User: My target is lysozyme from Parvibaculum sp.: MAITVKERIKRHEGKRNRPYTDSEGILTVGYGRNLEAVPFTDHELDVMFDTDFKRAELAARSFPQYPRLSPVRRGVLVEMCFQMGYGGVKKFRRFLDAIDRSKWDSAADEMLDSKWAEQTPGRANKLARIFKDG

My starting nanobody is: QVQLVESGGGLVQPGGSLRLSCAASRSLNKFNPVGWYRQAPGKERESVASHSGGGGTDYADSVKGRFTISRDNAKNTVYLQMNSLKPEDTAVYYCTTLDFRSTELSWGQGTQVTVSS

Structure prediction before any mutation:
Amino acid sequence: MAITVKERIKRHEGKRNRPYTDSEGILTVGYGRNLEAVPFTDHELDVMFDTDFKRAELAARSFPQYPRLSPVRRGVLVEMCFQMGYGGVKKFRRFLDAIDRSKWDSAADEMLDSKWAEQTPGRANKLARIFKDG
Amino acid sequence: QVQLVESGGGLVQPGGSLRLSCAASRSLNKFNPVGWYRQAPGKERESVASHSGGGGTDYADSVKGRFTISRDNAKNTVYLQMNSLKPEDTAVYYCTTLDFRSTELSWGQGTQVTVSS
């Protein structure tokens, strides 16, 4: 018969997984959380990160090249997927082709020959070095 | 968006076998990957097996040669065949899928596998 106060609040606020502006102009998400006033807790951030990491991990494992990589190189592929997604990494055809041929130095060079490397050169250079040294 | 329900867990003796099933509430896009993760008591959830949309599979080193992931797109079901089970395989097993377009990562609620004499 009666719903819990928790259930009532969820119904009144609605559930939204994308930010929106409420009727008062406040940036809001979830069950009415005011993003401007209510900071995320460390636990919430860790849960979000775990989700984002596992998304990247599953995306990386989807590449036919993944099993060919050492553990260190697999970590680089996961991080690339974390930053630009499966679709972004899939566009690195020469990088992926180099992996298929076990040309690790060439693969690292192809990582650096990219818009991603131009936009985030410090990160790209560190990851390329790790990939080369594998 | 998609709902995943695992089944097939239980208690089994070392050396035994189990087959886990994961039923999806709707047809899974064949290009989206599916996977199995597990979480042992006091440990973080870890990848066990994955099946890419292109048919490729990958396994954690600890389960290679013993576990096999497969999918039946006609039945909207993912399987994990677990052979030669060991006490260290004791965990809650979760199936998952990633929709590459929406970036949505979906999890089942898990099924308990206990390997004990």
């Amino acid at each position: 018969m009666a719903i819990t106060v928790k259930e009532r609040i969820k119904r009144h606020e609605g559930k939204r997984n994308r930010p929106y502006t409420d009727s008062e102009g406040i940036l809001t998400v979830g069950y009415g959380r005011n993003l401007e006033a209510v900071p995320f807790t460390d636990h919430e951030l860790d849960v979000m990160f775990d989700t984002d990491f596992k998304r990247a991990e599953l995306a990386a494992r989807s590449f036919p090249q993944y099993p060919r990589l050492s553990p260190v190189r697999r970590g680089v592929l996961v991080e690339m997927c974390f930053q630009m997604g499966y679709g972004g990494v899939k566009k690195f055809r020469r990088f992926l082709d180099a992996i298929d041929r076990s040309k690790w130095d060439s693969a690292a060079d192809e990582m650096l020959d990219s818009k991603w490397a131009e936009q985030t050169p410090g990160r790209a250079n560190k990851l390329a070095r790790i990939f080369k040294d594998g | 968006q998609v709902q995943l329900v695992e089944s097939g867990g239980g208690l089994v003796q070392p050396g035994g076998s189990l087959r886990l099933s994961c039923a999806a509430s709707r047809s899974l896009n064949k290009f989206n990957p599916v996977g199995w993760y597990r979480q042992a008591p006091g440990k973080e959830r870890e990848s066990v097996a994955s099946h890419s949309g292109g048919g490729g599979t990958d396994y954690a080193d600890s389960v290679k040669g013993r576990f096999t992931i497969s999918r039946d797109n006609a039945k909207n079901t993912v399987y994990l065949q677990m052979n030669s089970l060991k006490p260290e395989d004791t965990a809650v097993y979760y199936c998952t899928t990633l929709d590459f377009r929406s970036t949505e990562l979906s999890w089942g609620q898990g099924t308990q596998v206990t390997v004990s004499s």

Where do they meet?

Model: The structures and binding outcomes here are predictions, with no experimental measurements behind them. Numbering runs sequentially along each chain, without an antibody scheme.

The nanobody covers a largely helical, positively charged surface. Its framework residues Tyr37, Arg45 and Trp107 surround target Lys54, and its Asp58 forms a salt bridge with target Arg61. CDR3 lies across target Arg55, Leu58 and Ala59. This design is our first template, the one that receives mutations.

User: How do Pro33Gln and Leu98Val together affect the bound state?

Model: It is predicted to be greatly destabilised. Pro33 in CDR1 rests against target Leu58 and Ser62, and Leu98 in CDR3 against target Arg55, Leu58 and Ala59. The variant has no reliable placement. Nonpolar packing may suffer, but neither mutation can be singled out.

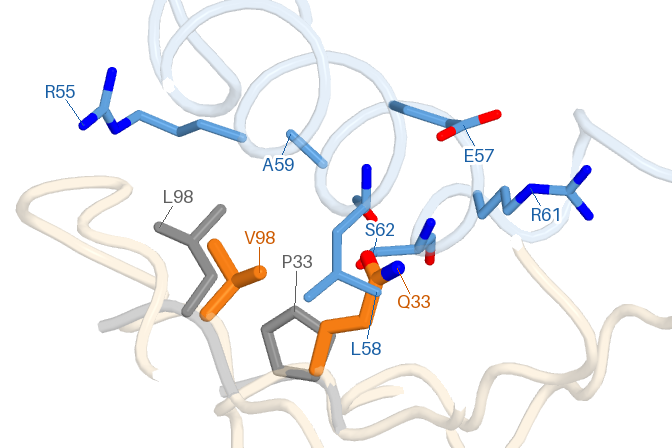
Pro33Gln and Leu98Val overlaid on the template's pose, with old side chains gray, new ones orange and target residues, including Leu58 and Ser62, blue. Throughout, dashed lines are the polar contacts of just the one model drawn; only those that persist from model to model count as bonds in the text.

User: Summarise the binding consequence of Ser50Gly with Thr97Met.

Model: Sharply reduced predicted binding. Ser50 in CDR2 touches target Arg61, while Thr97 in CDR3 grazes target Leu58. No dependable arrangement emerges to show which mutation is responsible.

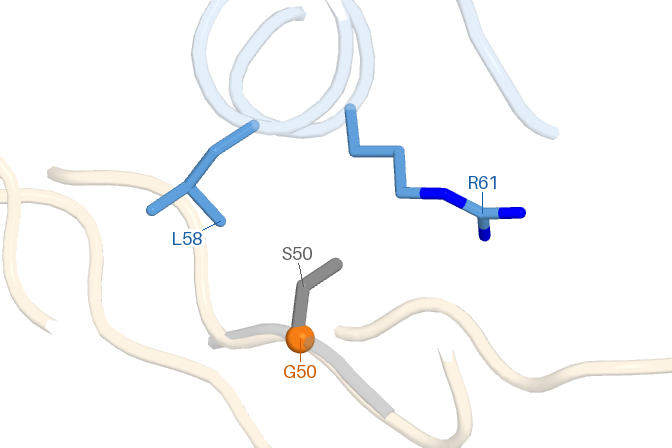
Ser50Gly overlaid on the template's pose beside target Leu58 and Arg61.

User: Would Thr103Ile tighten or loosen the grip?

Model: Loosen it greatly, the prediction says. Thr103 in CDR3 makes a backbone hydrogen bond with target Arg55. Isoleucine could in principle keep it, so that contact does not explain why the variant lacks a convincing pose.

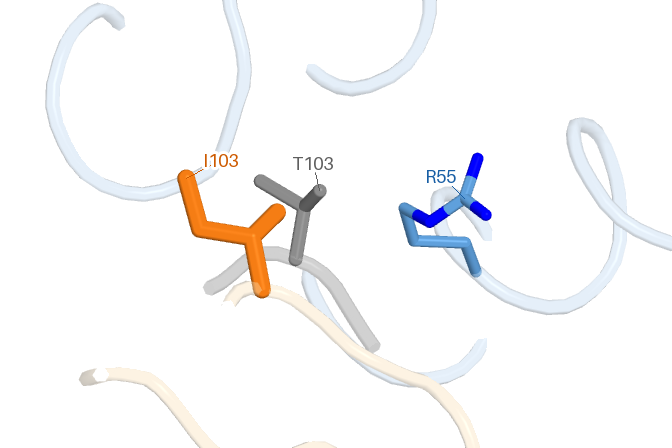
Thr103Ile overlaid on the template's pose beside target Arg55.

User: Do Tyr59Ser, Thr103Asn and Leu105Asp favour or disfavour binding?

Model: They strongly disfavour predicted binding. In the template, Tyr59 in CDR2 brushes target Arg61, Thr103 bonds to target Arg55, and Leu105 in CDR3 leans on target Lys54. Aspartate might seem to suit a lysine neighbour, but there is no trustworthy pose to support that pairing.

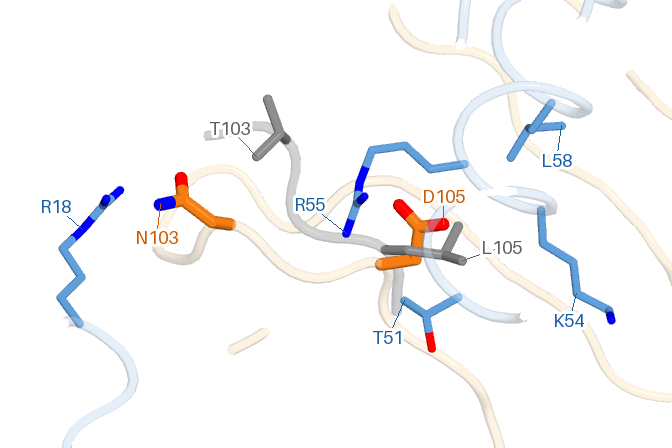
Leu105Asp and Thr103Asn overlaid on the template's pose near target Lys54 and Arg55.

User: What does Ser50Asp do to the bound state?

Model: It severely destabilises the modelled complex. Serine sits against target Arg61, whereas the aspartate variant cannot be placed with confidence. Perhaps burying a charge here costs more than the nearby arginine repays.

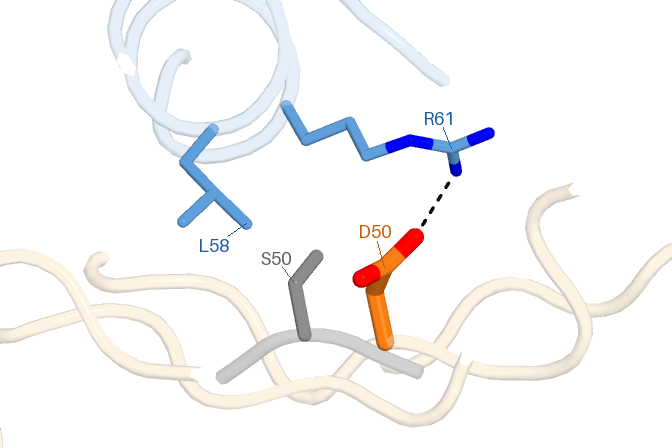
Ser50Asp with target Leu58 and Arg61.

User: Sum up the effect of Pro33Leu with Ser52Thr.

Model: Much weaker predicted binding. Pro33 and CDR2's Ser52 both meet target Ser62. Larger side chains might crowd it, though the variant's geometry is too uncertain to tell.

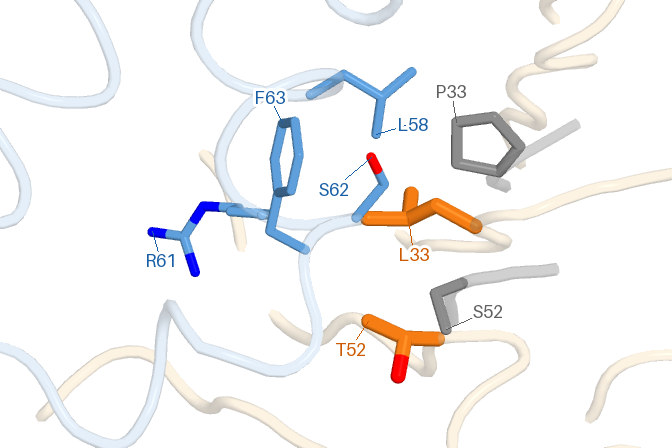
Pro33Leu and Ser52Thr near target Leu58, Arg61 and Ser62.

User: Does Pro33Gly tighten or loosen the hold?

Model: It is expected to loosen it greatly, leaving no clear pose. Glycine removes the ring that meets target Leu58 and Ser62 and frees the backbone, so lost packing or added flexibility could be responsible.

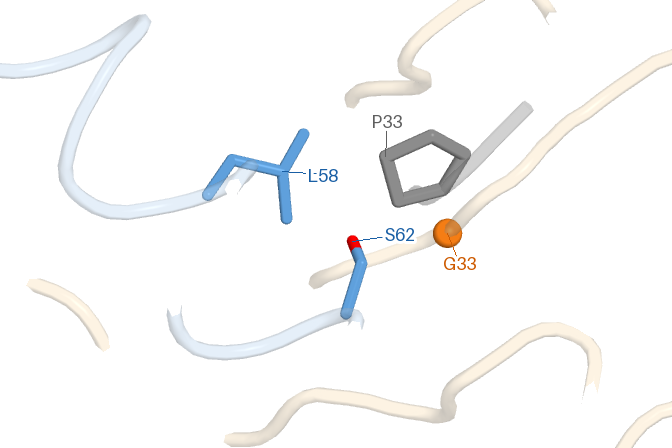
Pro33Gly with target Leu58 and Ser62.

User: Comment on whether Gly56Val favours binding.

Model: It favours binding in the prediction. Gly56 in CDR2 has no consistent target contact, whereas valine reaches target Pro64 and Pro67. Proline rings offer nonpolar surface, which valine plausibly shields from water. This variant replaces the starting design as the template.

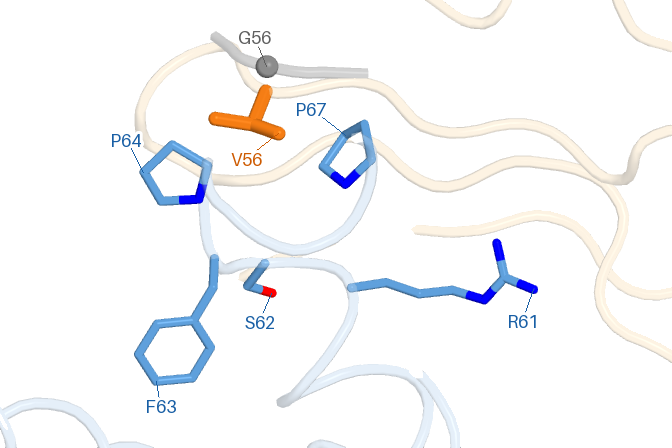
Gly56Val near target Phe63, Pro64 and Pro67.

User: How would you characterise the bound state after Val56Phe and Thr103Ser?

Model: It is predicted to be stabilised, and both mutations enter the template. Phenylalanine keeps valine's contacts with the target prolines, and serine keeps the backbone hydrogen bond with target Arg55. With the partners unchanged, the contacts do not reveal which mutation helps.

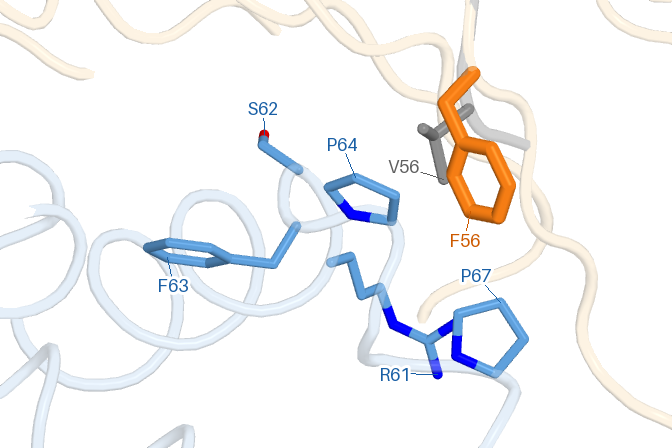
Val56Phe near target Phe63, Pro64 and Pro67.

User: What is the binding consequence of Phe100Leu?

Model: Reduced predicted binding, so the template stands. Phe100 in CDR3 touches target Ala59 and Tyr86; leucine keeps Tyr86 but trades Ala59 for Ser62. Nanobody Asp58 also gains a salt bridge with target Arg74, apparently too little to offset the lost aromatic packing.

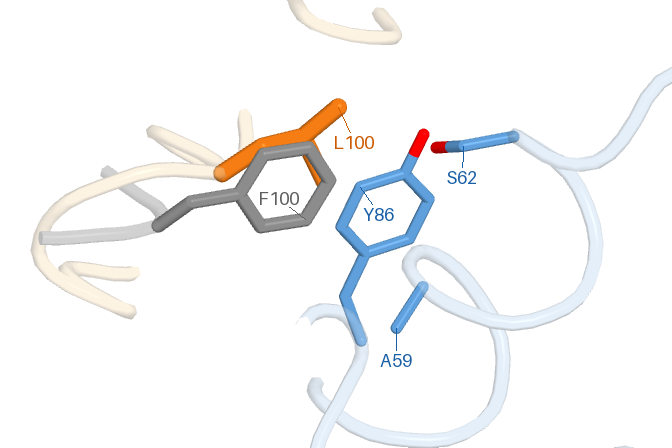
Phe100Leu with target Ala59, Ser62 and Tyr86.

User: Would Ser50Asp, Phe56Tyr and Leu105Val tighten or loosen the grip?

Model: Loosen it drastically, by the computation. In the template, Ser50 skims target Leu58 and Arg61, Phe56 covers the target prolines, and Leu105 lies along target Lys54 and Arg55. The new contacts are unresolved. Ser50Asp, harmful alone in an earlier round, may be enough to explain the loss.

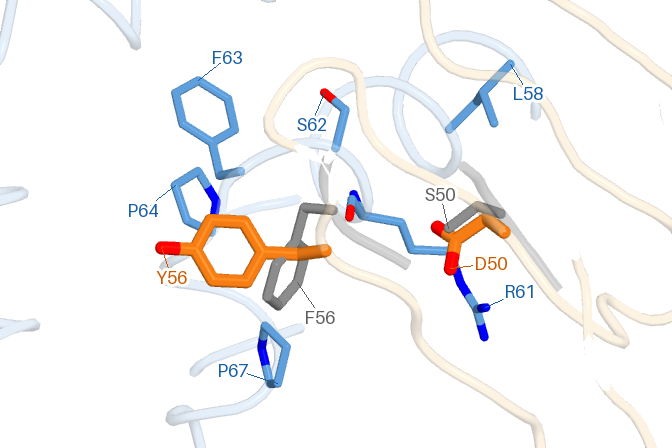
Phe56Tyr and Ser50Asp near target Arg61, Pro64 and Pro67.

User: Is binding favoured or disfavoured by Asp58Leu, Tyr59Phe and Phe100Trp?

Model: It is predicted to be disfavoured. In CDR2, the new leucine touches target Arg61, Tyr66 and Pro67 but forfeits the salt bridge, while Phe59 still only brushes that arginine. Trp100 keeps phenylalanine's partners and adds target Ser62. The lost charge pair is a plausible cause, though not isolated.

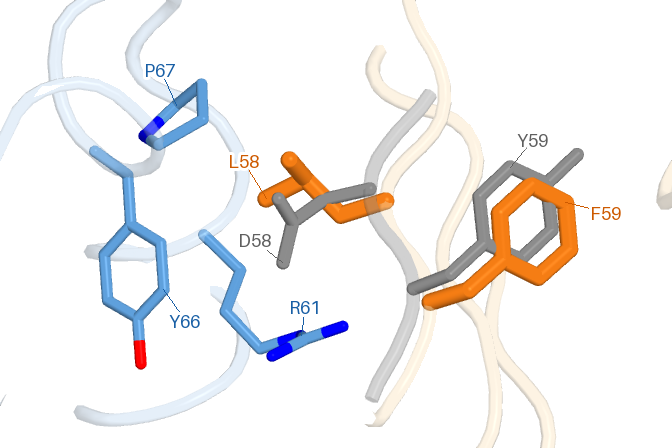
Asp58Leu and Tyr59Phe with target Arg61, Tyr66 and Pro67.

User: What is the impact of Leu105Asn on the bound state?

Model: The modelled complex is heavily destabilised, with no credible pose. Leucine lies against target Lys54 and Arg55, whose charged tips sit on long hydrocarbon stems. A polar asparagine probably suits those stems poorly.

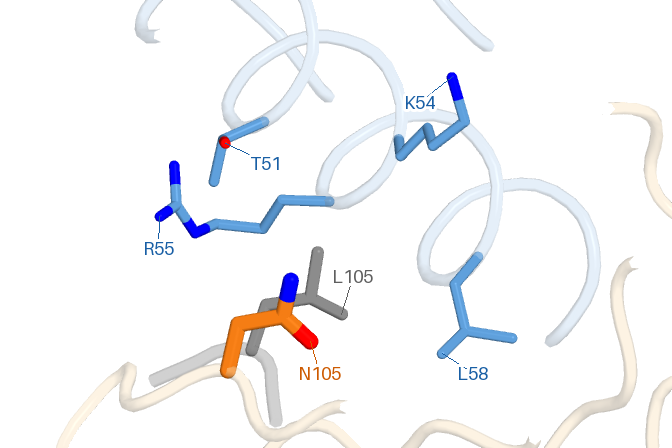
Leu105Asn overlaid on the template's pose near target Lys54 and Arg55.

User: Summarise the consequence of Pro33Thr, Phe56Val and Phe100Leu.

Model: Enhanced predicted binding, and all three join the template. Thr33 replaces proline's packing with a hydrogen bond to target Ser62. Val56 meets target Phe63 as well as both prolines, and Leu100 again exchanges target Ala59 for Ser62. Nanobody Asp58 gains the bridge to target Arg74, while nanobody Leu105 leaves target Lys54.

The new hydrogen bond may contribute, but no single mutation can take the credit. Phe100Leu is unfavourable alone, so its cost seems either outweighed or dependent on its neighbours.

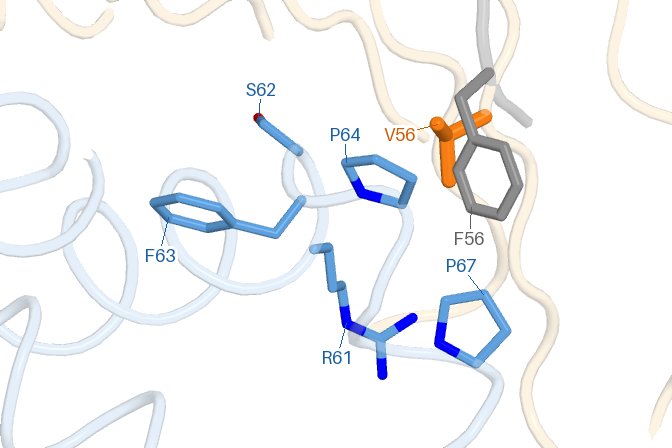
Phe56Val near target Phe63, Pro64 and Pro67.

User: Do Thr57Phe, Asp58Gln and Leu105Gln tighten or loosen the hold?

Model: They are predicted to loosen it greatly. In the template, Thr57 in CDR2 grazes target Pro67, Asp58 pairs with target Arg61 and Arg74, and Leu105 rests on target Arg55. The variant's placement is uncertain, but the neutral, polar glutamines cannot form salt bridges and probably pack less well than leucine.

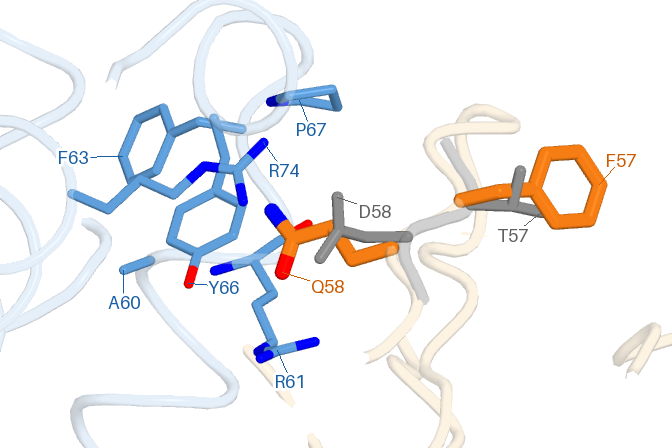
Asp58Gln and Thr57Phe overlaid on the template's pose near target Arg61, Pro67 and Arg74.

User: Which design is best overall?

Model: The template carrying Pro33Thr, Gly56Val, Phe100Leu and Thr103Ser: QVQLVESGGGLVQPGGSLRLSCAASRSLNKFNTVGWYRQAPGKERESVASHSGGGVTDYADSVKGRFTISRDNAKNTVYLQMNSLKPEDTAVYYCTTLDLRSSELSWGQGTQVTVSS

Its predicted binding is far better than the starting design's, with moderate confidence in the modelled interface.

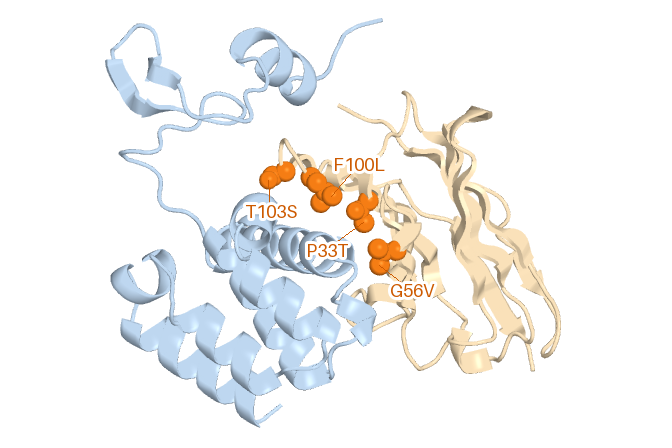
The whole final complex, with the target pale blue, the nanobody pale orange and side chains that differ from the start as orange spheres.

User: What does this target want from a binder?

Model: The predictions favour nonpolar packing around well-placed polar contacts. On the nanobody, that means valine or phenylalanine at 56 for the target prolines, Leu98 against target Leu58 and Ala59, and Leu105 along target Arg55. Position 100 offers a hydrophobic side chain to target Tyr86, with phenylalanine ahead in the direct comparison although the best design carries leucine. Framework Tyr37, Arg45 and Trp107 hold target Lys54, though no round varies them.

The favoured polar groups are nanobody Asp58 for target Arg61 and Arg74, nanobody Thr33 for target Ser62, and a small serine or threonine at 103.

The predictions argue against glycine at 33, aspartate at 50, isoleucine at 103 and polar replacements at 105, and less directly against removing the charge at 58. A positive neighbour on the target is not reason enough to add an acid.